# Fitting a nanobody to a TfoX N-terminal domain-containing protein

The site on this TfoX N-terminal domain-containing protein mixes nonpolar and charged side chains along a helix and its neighboring loops. A binder must cover the greasy patches without stripping water from charges it cannot pair.

Target: MLDESITSEERFAVLVGELLSYPGVTPPADGRQAKKGFGASGLKVHDKIFAMLTRGRLIVKLPKARVDELVVSGDGERFDPRKNGRLMKEWLVLEPTSQIEWLALAREALAFVSAQH

Starting nanobody: EVQLVESGGGVVQPGGSLRLSCAASGFTLSSENMYWYRQAAGIERELIASIFKTGWTMYVKSVKGRFTISRDNSENTMYLQMNSLRAEDTGLYYCAKLKGSAPDISLRGLRENLYWGQGTLVTVSS

Co-folded model of the target and the binder:
């Protein structure tokens, strides 16, 4: 039996299912966008994105200090959405090899974004 | 005892349609996140569609726009409506649910924590 039987899309789908029961959480963009797969756009709370799946990588919004920690530990890198070297301070791209549980990290992101007034 | 029984598979021509059923017992289907997987010969099972307990659905790119997942809570049954079938849709189709709360989403843990049906065969041939 191969040990890589779970895709990033499966992991993200399960994560979405668990988080949709929280108040104000809405799923990634609907299926009318032909070029998008599972999680191509973000999971939102009160219309603000807190988690998304892009090119097999989980991307989450976290406090700057938490992002800094995770970069130092080698669990991720800062998000560069325009690929121009301007790194986002509150967005982490999780390393594929990281041992951090996706659901736990996404719950941190949910709490962070939910708390913003 | 949790049981999932798929049915509705068969032989169809390309461009045809089939409707698969997943009859659930031992739990309330509408209270669970439910999944459809498929497996072509010689390939690992792949997730193709999800319906969440909230009623929201998600699909992989290869089936989006062609397949529709739904459920009938009074019959405790999930469905997969498959339209515009292609040869590459040939395979064994399984419904699945998690055994408990979401597990560690490590690469190996998820599928060991799913209940599976026995599958229903779909053959798309010209």
């Amino acid at each position: 039996m191969l040990d890589e039987s779970i895709t990033s899309e499966e992991r993200f789908a399960v994560l979405v299912g668990e988080l949709l029961s929280y108040p104000g959480v809405t799923p990634p963009a609907d299926g009318r966008q032909a070029k998008k797969g599972f999680g191509a756009s973000g999971l939102k709370v009160h219309d603000k994105i807190f988690a998304m799946l892009t090119r097999g990588r989980l991307i989450v919004k976290l406090p700057k200090a938490r992002v800094d920690e995770l970069v130092v530990s080698g669990d991720g890198e800062r998000f560069d959405p325009r690929k121009n070297g301007r790194l986002m301070k509150e967005w982490l791209v999780l390393e594929p090899t990281s041992q951090i549980e996706w659901l736990a990290l996404a719950r941190e992101a949910l709490a962070f974004v939910s708390a913003q007034h | 005892e949790v049981q999932l029984v798929e049915s509705g598979g068969g032989v169809v021509q390309p461009g045809g349609s089939l409707r698969l059923s997943c009859a659930a017992s031992g739990f309330t289907l509408s209270s669970e996140n439910m999944y459809w997987y498929r497996q072509a010969a010689g390939i690992e099972r792949e997730l193709i569609a999800s319906i969440f307990k909230t009623g929201w659905t998600m699909y992989v790119k290869s089936v989006k726009g062609r397949f529709t997942i739904s459920r009938d809570n009074s019959e405790n049954t999930m469905y997969l409506q498959m339209n515009s079938l292609r040869a590459e849709d040939t395979g064994l189709y399984y419904c699945a649910k998690l055994k408990g709360s979401a597990p560690d989403i490590s690469l190996r843990g998820l599928r060991e924590n799913l209940y599976w049906g026995q599958g229903t065969l779909v053959t798309v041939s010209s």

All structures and effects here come from computation, not experiment. Each step makes one substitution in the template, the best nanobody so far.

## Step 1: R111E

If we introduce R111E in CDR3, we see looser predicted binding. The arginine forms a salt bridge with target E10, rests against I6 and hydrogen-bonds to the S5 backbone. Glutamate keeps none of these, and the pose shifts, plausibly because an acid cannot partner E10. The template keeps R111.

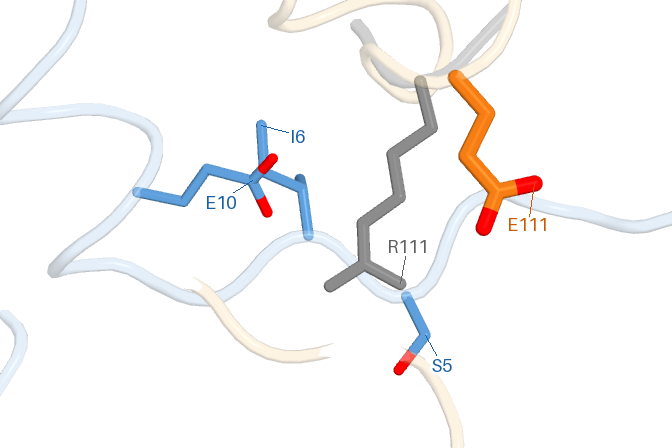
R111E, with the old side chain gray, the new one orange, and target S5, I6 and E10 blue. Each close-up shows one of several predicted models, with close polar atoms joined by dashes; the text counts only contacts that most of the models share.

## Step 2: G109Q

Computationally, the binder carrying G109Q binds comparably to the template. Neither residue at this CDR3 position holds a lasting contact. The pose shifts and binder D104 gains hydrogen bonds to the backbone of target W102 and L103, without net benefit. G109 stays.

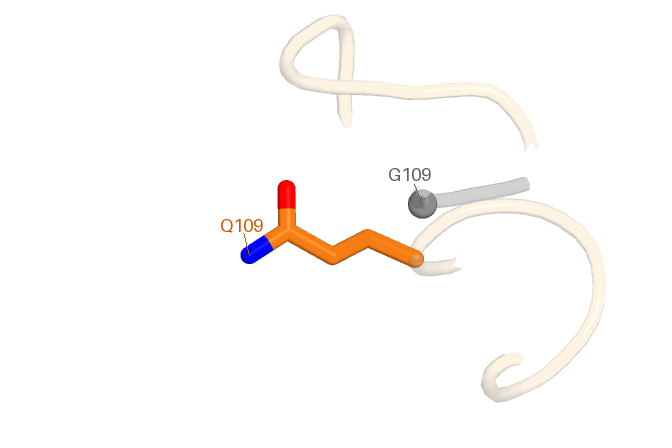
G109Q, with no target residue near enough to draw.

## Step 3: L98K

Predicted binding strength for the L98K variant is lower than for the template. This CDR3 leucine grazes target V14 and E18, while lysine forms a salt bridge with E18. Partly burying the charge may cost more than the pairing repays, so L98 remains.

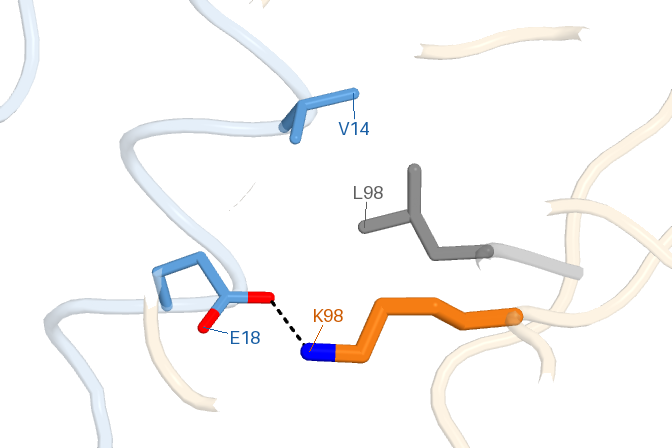
L98K beside target V14 and E18.

## Step 4: S50L

Should S50L be made in CDR2, recognition of the target is expected to deteriorate. Leucine presses against target A13, which serine only brushes. Despite gains elsewhere, binder N33 loses target G17 and binder M58 loses target V16, suggesting that the bulk disturbs its neighbors. Serine stays.

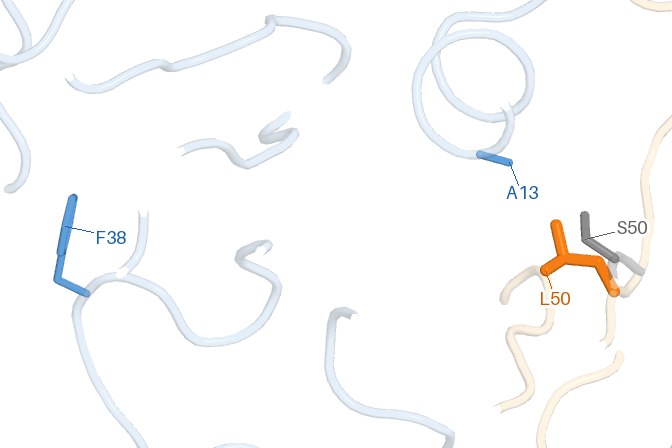
S50L near target A13 and F38.

## Step 5: S50R

The S50R variant is predicted to bind far less avidly than the template and is set aside. No reliable pose emerges, so its contacts cannot be read. A long, charged side chain probably fits poorly where serine approaches target A13.

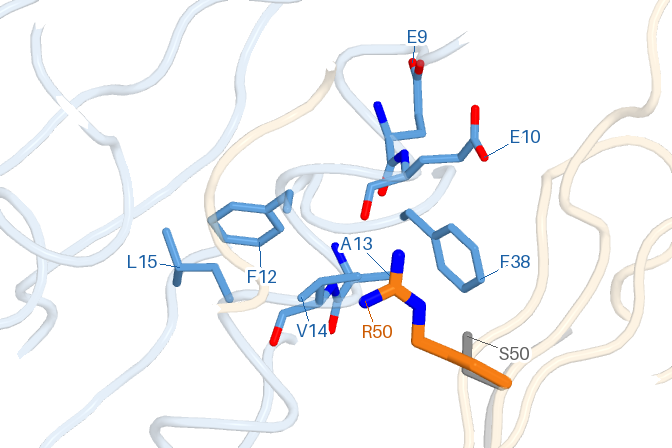
S50R laid onto the template's pose, with target residues including E10, A13 and V14.

## Step 6: N33L

If we introduce N33L in CDR1, modelled binding becomes much looser. Asparagine lies against target G17, but the leucine variant cannot be placed with confidence. Glycine leaves the helix backbone exposed, which may suit a polar amide better than a branched hydrocarbon. N33 is kept.

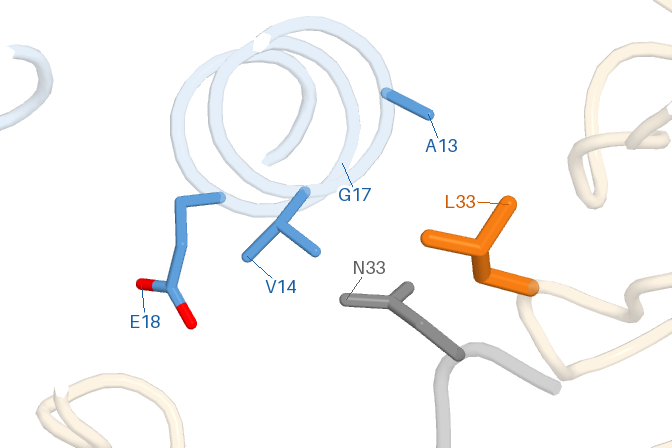
N33L facing target A13, V14, G17 and E18.

## Step 7: P103A

Computationally, the binder carrying P103A compares favorably with the template. Proline makes no persistent contact, and alanine only skims target L103 and R107. Farther along CDR3, however, binder S106 and the L107 backbone gain hydrogen bonds to target E101, and L107 reaches target V14. Removing the proline ring may let the loop settle. P103A enters the template.

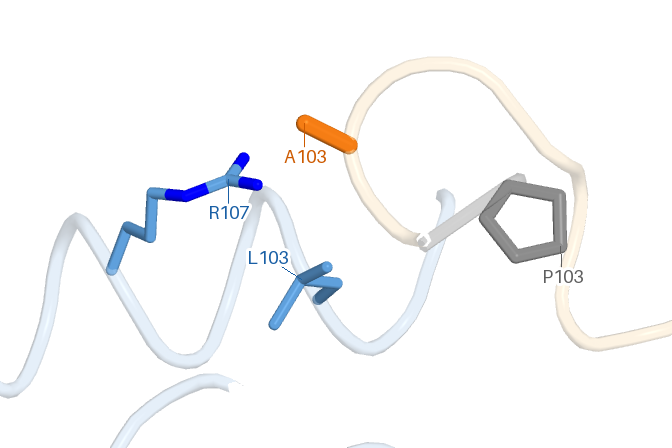
P103A near target L103 and R107, with the old binder laid onto the new pose.

## Step 8: L107R

Computed binding strength for the L107R variant is lower than for the updated template. This CDR3 leucine covers target R11, V14 and L15. Arginine touches target I6 and R11, bringing positive charges together. The pose shifts and the hydrogen bonds to target E101 vanish. Repulsion and lost nonpolar contact are likely causes, and L107 stays.

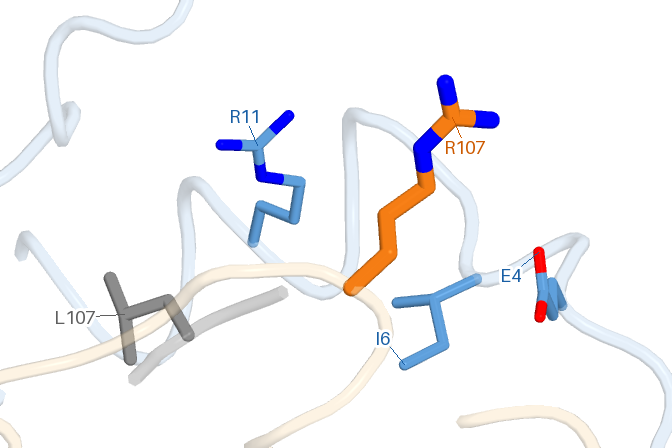
L107R near target E4, I6 and R11, with the old binder laid onto the new pose.

## Step 9: L107W

Should L107W be made, predicted recognition continues essentially unaltered. Tryptophan retains target R11 and V14 and hydrogen-bonds to E101, but loses L15. Binder S106 gives up its bond to target E101, while binder S101 gains one to target E18. These trades appear to cancel, so the template keeps leucine.

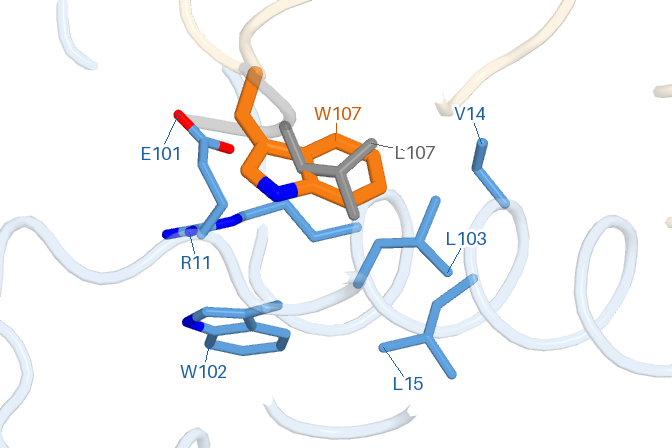
L107W among target R11, V14, L15, E101, W102 and L103.

## Step 10: S50A

The S50A variant is expected to bind about as well as the template. Serine's faint contact with target A13 disappears. Together with the leucine and arginine results, this suggests that small size matters more here than the hydroxyl. The template is unchanged.

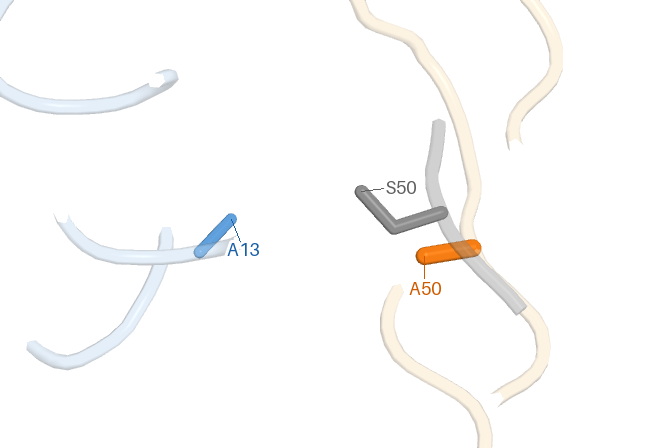
S50A beside target A13.

## Step 11: Y59F

If we introduce Y59F in CDR2, computed binding holds steady. Neither ring engages the target consistently, so the hydroxyl seems to offer the interface little. Y59 remains.

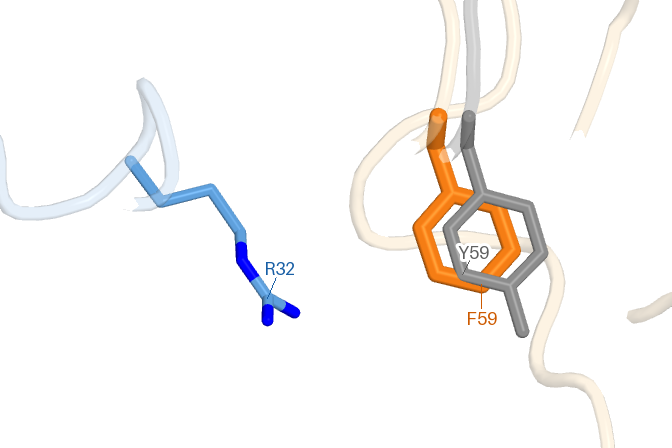
Y59F with target R32.

## Step 12: W56Y

Computationally, the binder carrying W56Y binds more favorably than the template. Both rings at this CDR2 position lie against target L20 and P27, but tyrosine adds a hydrogen bond to the P28 backbone. Binder N33 also gains one to target E18. Adding polar bonds while preserving packing probably explains the gain. W56Y joins P103A in the template.

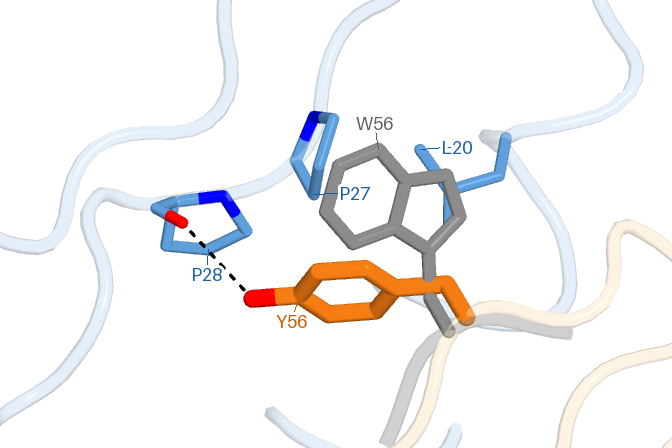
W56Y against target L20, P27 and P28.

## Step 13: R111K

Modelled binding strength for the R111K variant is lower than for the template. Lysine preserves the salt bridge with target E10 but loses arginine's contact with target I6. Positive charge alone thus seems insufficient, and the broad guanidinium group may fit better. R111 stays.

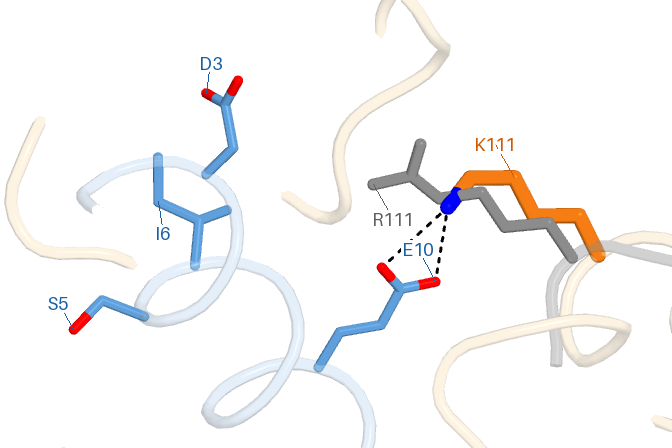
R111K near target D3, S5, I6 and E10.

## Step 14: L110I

Should L110I be made in CDR3, recognition is predicted to improve. Isoleucine keeps leucine's contacts with target E10 and V14 and adds R11. As the pose shifts, binder E44, F52 and Y56 gain packing against target L2, A13 and P28, respectively. Binder N33 and L98 lose contacts with target E18, as does binder T54 with target L20. The benefit may therefore reflect broader reseating as well as local shape. L110I is carried forward.

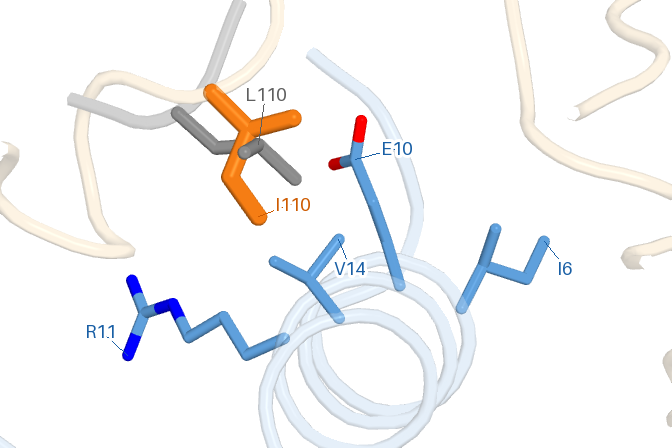
L110I beside target I6, E10, R11 and V14.

## Step 15: N33T

The N33T variant is expected to bind less avidly than the template. Asparagine now both rests on target G17 and hydrogen-bonds to its backbone, whereas threonine hardly reaches it. Other contacts rearrange, and binder L107 loses its backbone bond to target E101. As with leucine, the amide appears hard to replace, so N33 stays.

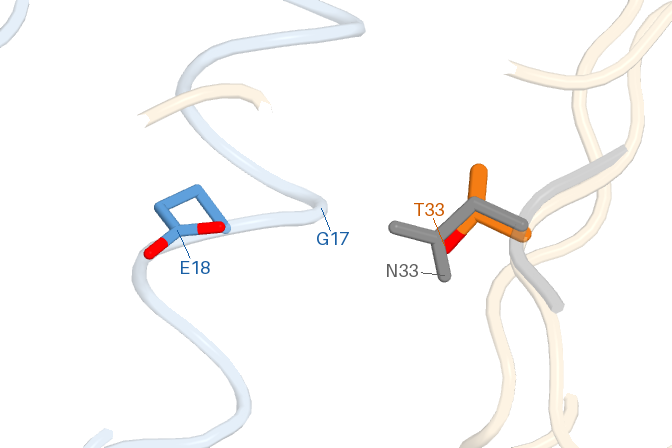
N33T facing target G17 and E18.

## The resulting design

The best design combines P103A, W56Y and L110I. It is predicted to bind far better than the start, with a confidently modelled interface.

Final nanobody: EVQLVESGGGVVQPGGSLRLSCAASGFTLSSENMYWYRQAAGIERELIASIFKTGYTMYVKSVKGRFTISRDNSENTMYLQMNSLRAEDTGLYYCAKLKGSAADISLRGIRENLYWGQGTLVTVSS

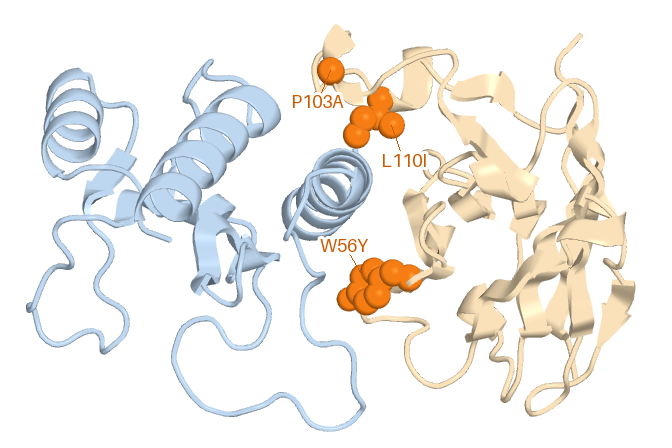
The final complex, with the target pale blue, the binder pale orange, and the P103A, W56Y and L110I side chains as orange spheres.

## What this target wants from a binder

The predictions favor nonpolar coverage of the target helix. Binder Y35, L107 and I110 surround target V14, while binder F52 and M58 meet target V16. Isoleucine is preferred to leucine at binder position 110, and 107 accepts leucine or tryptophan.

Around this core, they favor well-placed polar partners: binder R111 and Y37 for target E10, N33 for the target G17 backbone, and Y56 for the target P28 backbone. Alanine at binder position 103 appears to help CDR3 reach target E101, and position 50 does best when small.

In the binder, the predictions disfavor bulk at 50, lysine at 98, arginine at 107, and even the modest changes N33T and R111K.